Antibody design against a DUF2147 domain-containing protein

The target is a DUF2147 domain-containing protein from Roseobacteraceae, and the sequence shown may be only one domain of it.

Target sequence: MRSIVLACVFGLWASAPAYAKDSIVGVWQTEPDRKELTSHIEVAPCGAGYCGRVLRAFDPTGAEVTTRNIGRMLFWDMKPQDNGTFGGGAAYVPILNVTTSNVALTLSGERLEVKGRVGLMRGTQVWTRLR

The site includes a short helix at P94 to L96, the strand residues beside it, and the stretch from K115 to T124, whose strands are joined by a loop at G119 and L120. Loop residues R34, K35 and R68 complete it.

The binder is an antibody Fv, numbered sequentially along each chain rather than by an antibody scheme.

Starting design: VH: EVQLVESGGGLIQPGGSLRLSCAASGLTSNSLLNSWVRQAPGKGLEWVSVIFANGATLYADSVKGRFTISRDNSKNTLYLQMNSLRAEDTAVYYCARRQNFSESWGQGTLVTVSS VL: DIQMTQSPSSLSASVGDRVTITCQASQDIDDALNWYQQKPGKAPKLLIYDASTLYTGVPSRFSGSGSGTDFTFTISSLQPEDIATYYCQQFDFTTMTFGQGTRLEIK

In silico complex, binder last:
């Protein structure tokens, strides 16, 4: 076979184009919420940090649904911290309808732990990388 | 300072309905969540239902489909509509409200479900 | 659902004693744990949130520690007014589960 076909074929098949690196950038799937909806969150650089925005939402059957949160910025200004997490930014907590600066992200392989606190309340989710 | 007062408890036959109310006085600021917690005589605490600031609700399996939590923010009042009551629903029902850095409980209202 | 198991179910202690109550979660809940005190005929009262943070106005003899699955509540020097039933509660945005309670009495 021609060398070009071998290199292209195996390069295309052997290397996933959206490898998860040591970065939180990507698209992440949330845990189901209280209405059993899941969301896809895009995490990307914004300003001096990283932002997360709701792209799409799905019901328990996997059908795409429209919610008031589509397009909403969930967190912003998240920056690398000395302890290996991302913080120093803020997050909007839809279920509580408030913004908090007490939010941290922890990357571990294909998983992103999202931890938030609002006063006496706290919540933790683990998101799974989609790309 | 938020003060909570439950009302609407009483004696009811199995299969009956009651609506509990929890009136809040004092500050009118938004709560993060409002909940109902019950305690059967001589037993421990059992959460019943919660309504979050965005209107989302959650129910314990034992009451799901029979109880409905709701609120009227203009009256600062939380409700629990209880239908198809059973003897095991007999309890003191507390309402609770959580703000950012405070938590308030009412004094409780007794519901007795008995023939 | 998360199960919360308290130990002991009841205990008696003397005024001035150090009292310890434990709570075990069926899965890792990080520090999402509250401790409540309930006196007979009264509503529960929050003492500790986030496993170890004292709620406003709670005396410093009360403390909490732990994370993950194993948690401890301590009264450093028992007072007569501490007679109550104590509950741990797992509480976050998804679940709200009480332990079965620990009845504390004075000898």
């Amino acid at each position: 076979m021609r060398s070009i076909v071998l290199a292209c074929v195996f390069g295309l098949w052997a290397s996933a184009p959206a490898y998860a690196k040591d970065s939180i950038v990507g698209v992440w799937q949330t845990e189901p919420d209280r209405k059993e909806l899941t969301s896809h969150i895009e995490v990307a650089p914004c300003g001096a940090g990283y932002c997360g925005r709701v792209l799409r939402a799905f019901d328990p059957t996997g059908a795409e649904v429209t919610t008031r949160n589509i397009g909403r910025m969930l967190f912003w200004d998240m920056k690398p911290q000395d302890n290996g997490t991302f913080g120093g930014g803020a997050a909007y907590v839809p279920i509580l309808n408030v913004t908090t600066s007490n939010v941290a992200l922890t990357l571990s392989g294909e998983r992103l732990e999202v931890k938030g606190r609002v006063g006496l309340m706290r919540g933790t989710q683990v998101w799974t990388r989609l790309r | 300072e938020v003060q909570l007062v439950e009302s609407g408890g009483g004696l009811i036959q199995p299969g009956g309905s009651l609506r509990l109310s929890c009136a809040a006085s004092g500050l009118t600021s938004n709560s993060l969540l409002n909940s109902w917690v019950r305690q059967a005589p001589g037993k421990g605490l059992e959460w019943v239902s919660v309504i979050f600031a965005n209107g989302a609700t959650l129910y314990a399996d034992s009451v799901k489909g029979r109880f409905t939590i709701s609120r009227d923010n203009s009256k600062n009042t939380l409700y629990l509509q209880m239908n198809s009551l059973r003897a095991e629903d007999t309890a003191v029902y507390y309402c609770a409200r959580r703000q950012n850095f405070s938590e308030s409980w009412g004094q409780g209202t007794l519901v007795t479900v008995s023939s | 659902d998360i199960q919360m198991t308290q130990s002991p179910s009841s205990l008696s202690a003397s005024v001035g004693d150090r009292v310890t109550i434990t709570c075990q979660a069926s899965q890792d809940i990080d520090d999402a744990l509250n401790w409540y005190q309930q006196k007979p005929g009264k509503a529960p009262k929050l003492l500790i949130y986030d496993a170890s943070t004292l709620y406003t106005g709670v005396p410093s003899r009360f403390s909490g520690s732990g994370s993950g699955t194993d948690f401890t509540f301590t009264i450093s020097s028992l007072q007569p007014e501490d007679i109550a039933t104590y509950y741990c509660q797992q509480f976050d945005f998804t679940t709200m589960t009480f332990g079965q309670g620990t009845r504390l009495e004075i000898k």

All structures and binding outcomes here are computed predictions, and none has been measured. Each variant is made from, and compared with, the best design so far, called the template.

1. Problem: Is heavy-chain F52Q predicted to weaken binding? Solution: Yes, severely. In CDR-H2, F52 rests against I95 of the target's helix. The glutamine variant cannot be placed reliably, so its contacts are unknown. A flexible, polar amide is probably a poor substitute for a flat ring against isoleucine. The template stays.

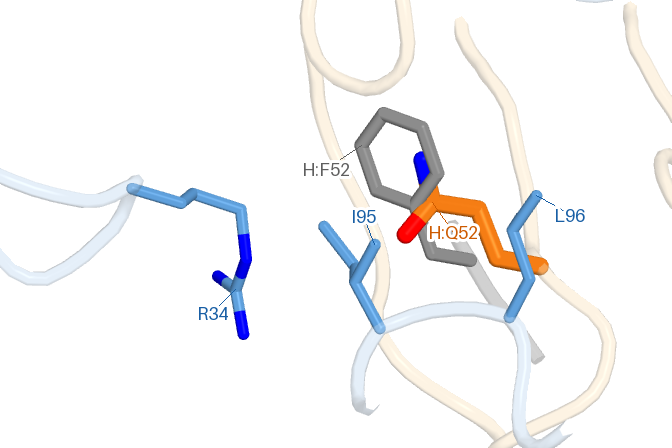
Heavy-chain F52Q is shown near target R34, I95 and L96, with the old side chain gray, the new one orange and target residues blue. Dashes in these pictures mark polar contacts in a single prediction; only those that persist from model to model count as bonds in the text.

2. Problem: Does heavy-chain F101W improve the modelled fit with the target? Solution: Yes, predicted binding improves. F101, in CDR-H3, lies against target G119, whereas tryptophan covers L120 as well. Heavy-chain N100 also gains a hydrogen bond to the G119 backbone. Glycine leaves the loop's backbone exposed, which plausibly suits a broad, flat ring. This variant becomes the template.

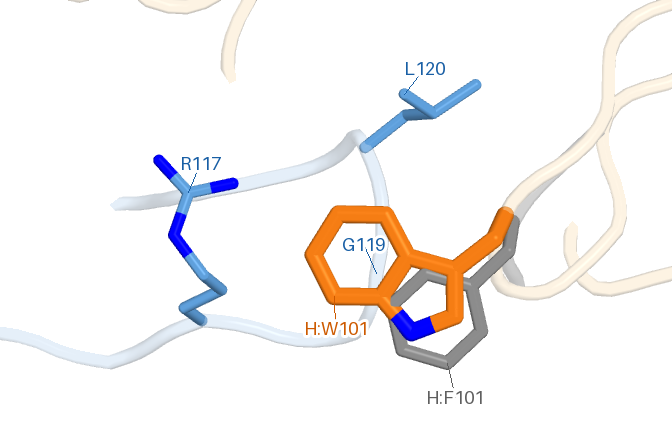
Heavy-chain F101W is shown with target R117, G119 and L120.

3. Problem: In deciding what to keep, should we expect the variant with heavy-chain L58G and light-chain D92L to bind worse than the template? Solution: Yes, far worse. In the template, L58 of CDR-H2 leans on target R34, and D92 of CDR-L3 only grazes target R122 and G123. The variant yields no trustworthy model of the complex. Glycine may loosen CDR-H2, and leucine removes a negative charge near an arginine, but the blame cannot be assigned to either. Both swaps are dropped.

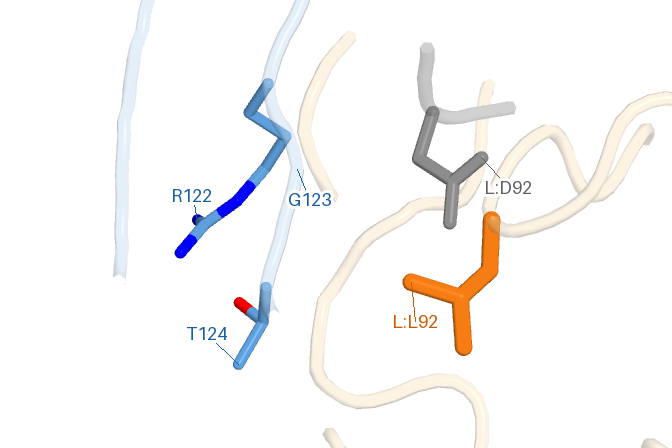
Light-chain D92L, laid onto the earlier design's pose, is shown with target R122, G123 and T124.

4. Problem: Indicate whether heavy-chain L32V raises, lowers or preserves predicted binding. Solution: It lowers it sharply. L32, in CDR-H1, reaches target L96, V118 and M121, while the shorter valine reaches only M121. Heavy-chain R98 also loses touch with target L120, and heavy-chain N100 loses its bond to G119, although light-chain D50 gains a salt bridge to target R122. Leucine's reach or shape seems to help seat the heavy chain on this hydrophobic patch, and it stays.

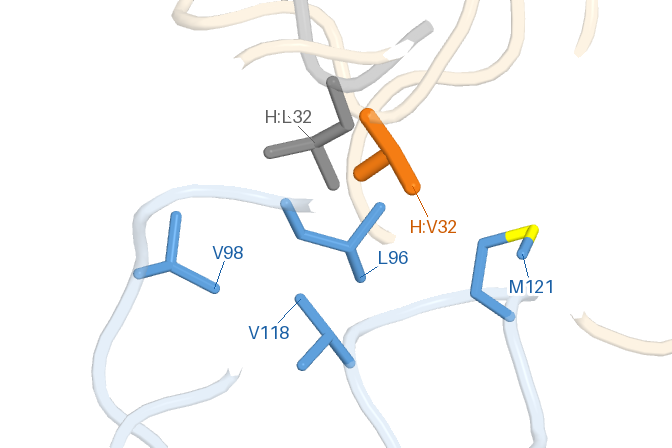
Heavy-chain L32V is shown with target L96, V98, V118 and M121.

5. Problem: Is heavy-chain A56D expected to weaken binding? Solution: No, it is predicted to strengthen it. A56, in CDR-H2, has no lasting contact with the target. Aspartate sits against target R34 and forms salt bridges with R34, K35 and R68, while light-chain D50 picks up target R122. Placing a negative charge beside this positive cluster is the likely source of the gain. The swap joins the template.

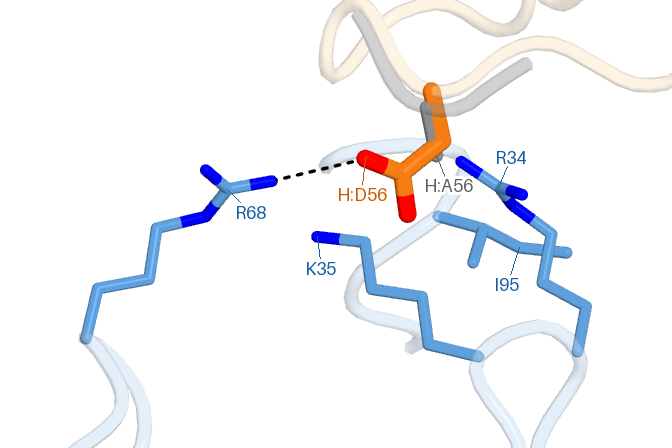
Heavy-chain A56D is shown with target R34, K35, R68 and I95.

6. Problem: Does light-chain F93W improve computed complementarity at the interface? Solution: Not enough to matter, as predicted binding is about the same. F93, in CDR-L3, touches target I95, L96 and M121. Tryptophan gives up I95, keeps the others and adds V93, G116, R117, R122 and G123, with a backbone-to-backbone hydrogen bond to R122. The contacts do not explain why this wider footprint brings no gain. The template keeps F93.

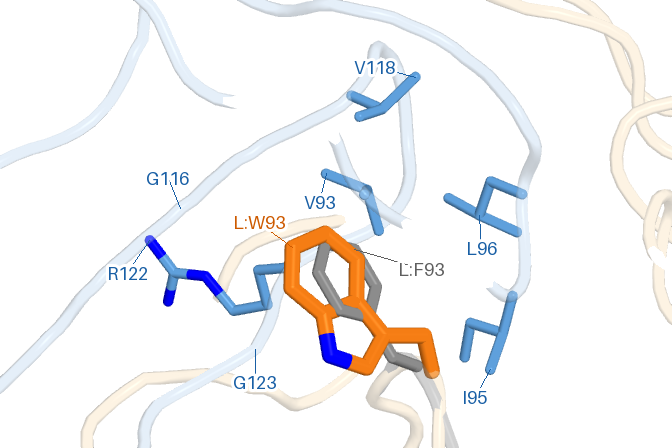
Light-chain F93W is shown with target V93, I95, L96, G116, V118, R122 and G123.

7. Problem: Should we expect the light-chain Y49T variant to bind worse than the template? Solution: Yes, it is predicted to be worse. Y49 is a framework residue whose ring lies against target L120, which threonine scarcely reaches. Elsewhere, light-chain T94 comes to rest on target R34 and heavy-chain D56 stops doing so. The loss probably reflects poorer cover for the leucine on the target's loop. Y49 is retained.

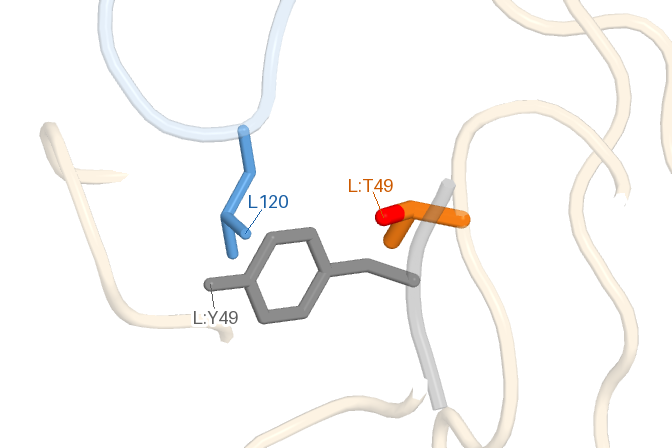
Light-chain Y49T is shown with target L120.

8. Problem: Does light-chain D31W raise, lower or preserve predicted binding? Solution: It roughly preserves it. D31, in CDR-L1, forms a salt bridge with target R122, and tryptophan lies against that arginine instead. Aromatic rings can pair well with arginine, so one interaction may offset the other, especially as light-chain D30 and D50 still supply negative charge nearby. The template is unchanged.

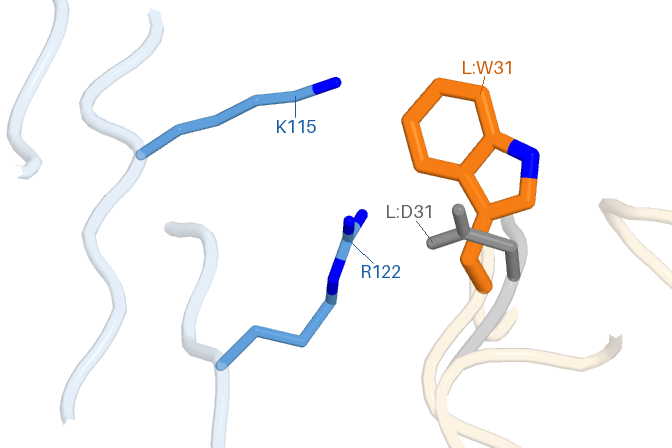
Light-chain D31W is shown with target K115 and R122.

9. Problem: Are heavy-chain F52Y and light-chain F93W together predicted to weaken binding? Solution: No, they strengthen it in the model. Y52 keeps the ring contact with target I95. W93 holds on to target I95, L96 and M121, extends to V93, G116, R117, V118, R122 and G123, and bonds backbone to backbone with R122. Light-chain D31 gains a backbone hydrogen bond to R122, and light-chain D92 now touches G123 and bonds to the backbone of target T124. Meanwhile, heavy-chain L32 loses target L96 and heavy-chain D56 loses target R34. Since F93W alone is neutral on this template, the tyrosine appears to contribute, but whether it needs the tryptophan is untested. Both swaps enter the template.

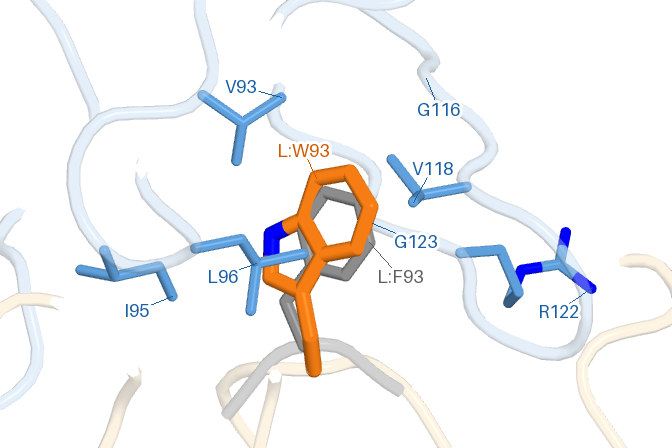
Light-chain F93W is shown with target V93, I95, L96, G116, V118, R122 and G123.

10. Problem: Does heavy-chain L58A improve the modelled fit? Solution: No, predicted binding is essentially unchanged. Alanine touches target R34 just as leucine does, so a long side chain seems unnecessary here. This does not settle variant 3, because glycine makes a backbone more flexible than alanine does and D92L is never tried alone. The template keeps L58.

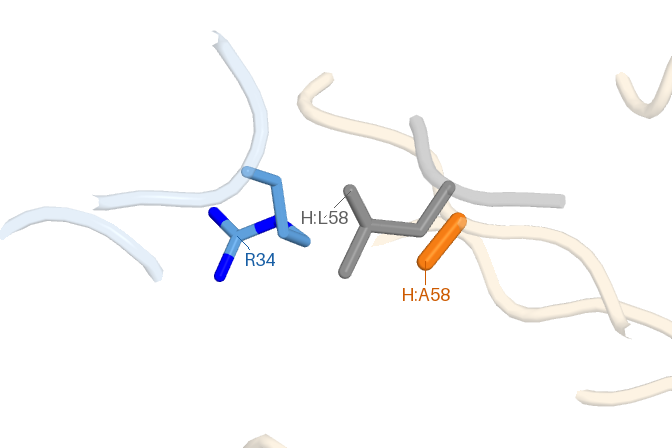
Heavy-chain L58A is shown with target R34.

11. Problem: Is the heavy-chain Y52R variant likely to bind worse than the template? Solution: Yes, the prediction is much worse. Tyrosine lies against target I95, but with arginine the model finds no dependable arrangement of the complex. As with glutamine, a flexible, polar side chain replaces the ring, and the added positive charge may also be unwelcome near the target's basic loops. The swap is discarded.

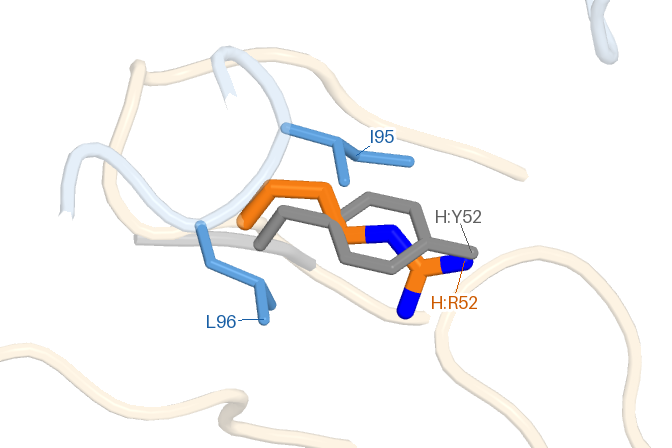
Heavy-chain Y52R is shown with target I95 and L96.

12. Problem: Indicate whether light-chain A32G raises, lowers or preserves computed binding. Solution: It preserves it, more or less. A32, in CDR-L1, sits against target R122, which glycine only brushes. Light-chain D31 loses its backbone hydrogen bond to R122, and light-chain D50 loses its salt bridge to it. These contacts appear dispensable, perhaps because other light-chain residues still hold that arginine. A32 remains in the template.

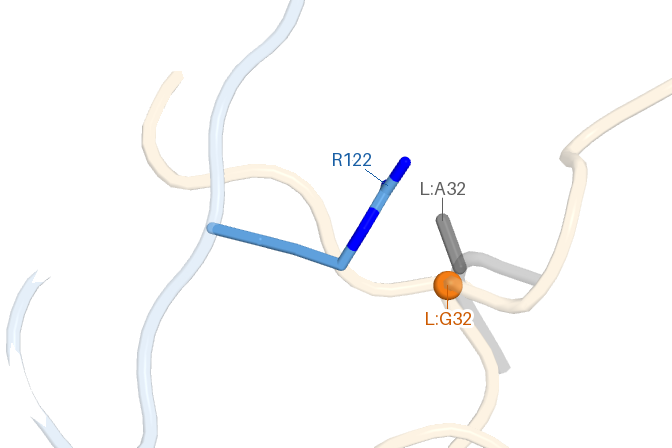
Light-chain A32G is shown with target R122.

13. Problem: Does heavy-chain Y52V weaken predicted binding? Solution: Yes, greatly. Valine still touches target I95, but heavy-chain A53 loses its backbone hydrogen bond with I95, heavy-chain N54 leaves target P94, and light-chain D31 loses its backbone bond to target R122. New contacts do not compensate: heavy-chain L33 with target L96, heavy-chain W101 with target R117, and light-chain L46 with target L120. Taken with glutamine and arginine, this suggests that hydrophobicity alone is insufficient and that a ring helps align CDR-H2 with the helix. Y52 stays.

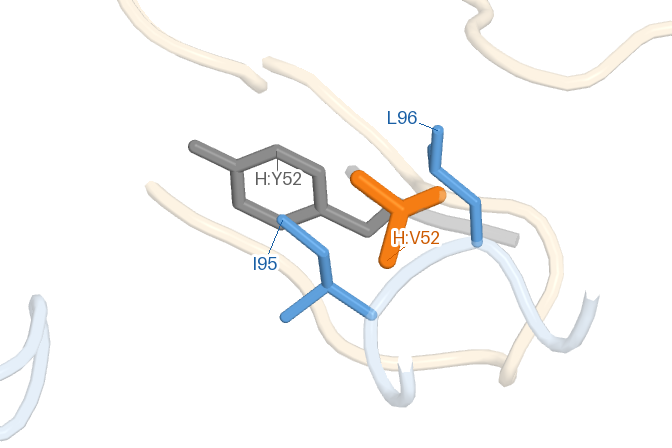
Heavy-chain Y52V is shown with target I95 and L96.

14. Problem: Do heavy-chain N100V and light-chain M96F improve modelled complementarity? Solution: No, predicted binding hardly moves. In CDR-H3, valine trades the asparagine's hydrogen bond to target G119 for contact with V118, keeping the backbone pairing with L120. Light-chain position 96, in CDR-L3, has no consistent target contact with either residue. Heavy-chain L32 regains target L96, and heavy-chain Y52 reaches target R34. Light-chain D92 shifts from target G123 and T124 to R122, and light-chain W93 loses target I95. Gains and losses may cancel, though the swaps cannot be judged separately. Neither is kept.

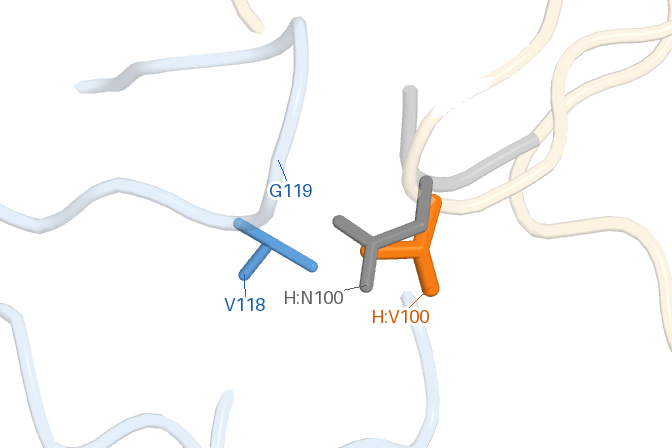
Heavy-chain N100V is shown with target V118 and G119.

15. Problem: Should the variant with light-chain D50N and Y55L be expected to bind worse than the template? Solution: No, about the same. Both positions are in CDR-L2. Asparagine replaces the salt bridges to target R117 and R122 with hydrogen bonds, and leucine touches target L120 as tyrosine does. Heavy-chain D56 loses its salt bridge to target R68. The pair is probably tolerated because each new side chain keeps the old one's partners. The template stands.

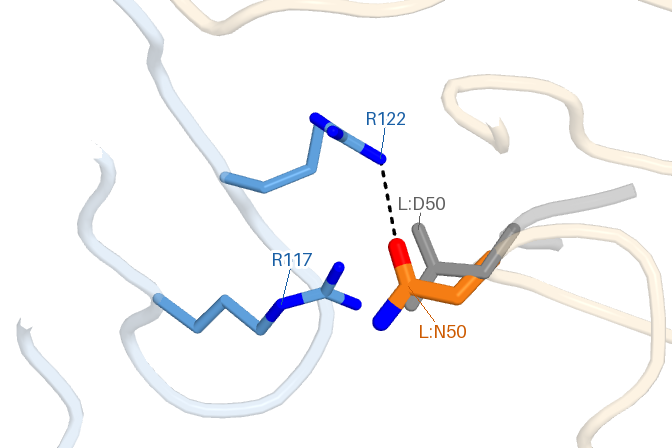
Light-chain D50N is shown with target R117 and R122.

The best design overall is variant 9, carrying heavy-chain F52Y, A56D and F101W and light-chain F93W. It is predicted to bind far better than the starting design, and its interface is modelled with confidence.

Final design: VH: EVQLVESGGGLIQPGGSLRLSCAASGLTSNSLLNSWVRQAPGKGLEWVSVIYANGDTLYADSVKGRFTISRDNSKNTLYLQMNSLRAEDTAVYYCARRQNWSESWGQGTLVTVSS VL: DIQMTQSPSSLSASVGDRVTITCQASQDIDDALNWYQQKPGKAPKLLIYDASTLYTGVPSRFSGSGSGTDFTFTISSLQPEDIATYYCQQFDWTTMTFGQGTRLEIK

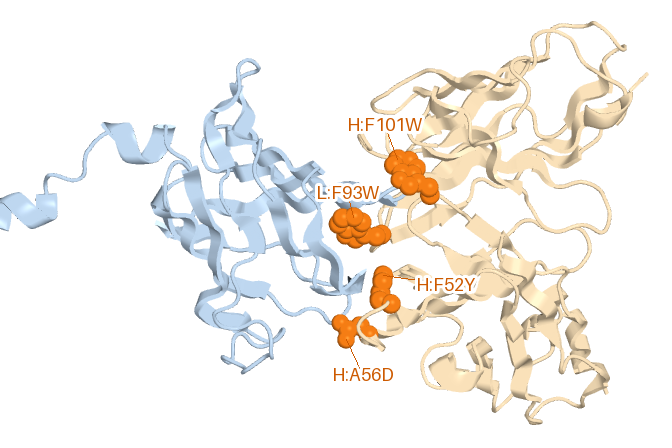
The whole final complex is shown with the target pale blue, the binder pale orange and side chains that differ from the start as orange spheres.

The predictions favor a binder that covers the target's hydrophobic residues with aromatic rings and meets its basic residues with acidic ones. At target I95, they favor tyrosine or phenylalanine at heavy-chain 52, with the neighboring A53 and N54 bonding to the helix backbone. The target's G119 and L120 loop suits tryptophan at heavy-chain 101 and tyrosine at light-chain 49. Leucine is preferred to valine at heavy-chain 32, beside target M121, and aspartate to alanine at heavy-chain 56, facing target K35 and R68. Light-chain W93 spans the helix and the neighboring strands, although its only predicted gain comes in company with heavy-chain Y52.

The models are more forgiving at heavy-chain 58 and around target R122, where individual light-chain salt bridges can be traded away. They disfavor glutamine, arginine or valine at heavy-chain 52, the smaller side chains tried at heavy-chain 32 and light-chain 49, and the combination of heavy-chain L58G with light-chain D92L.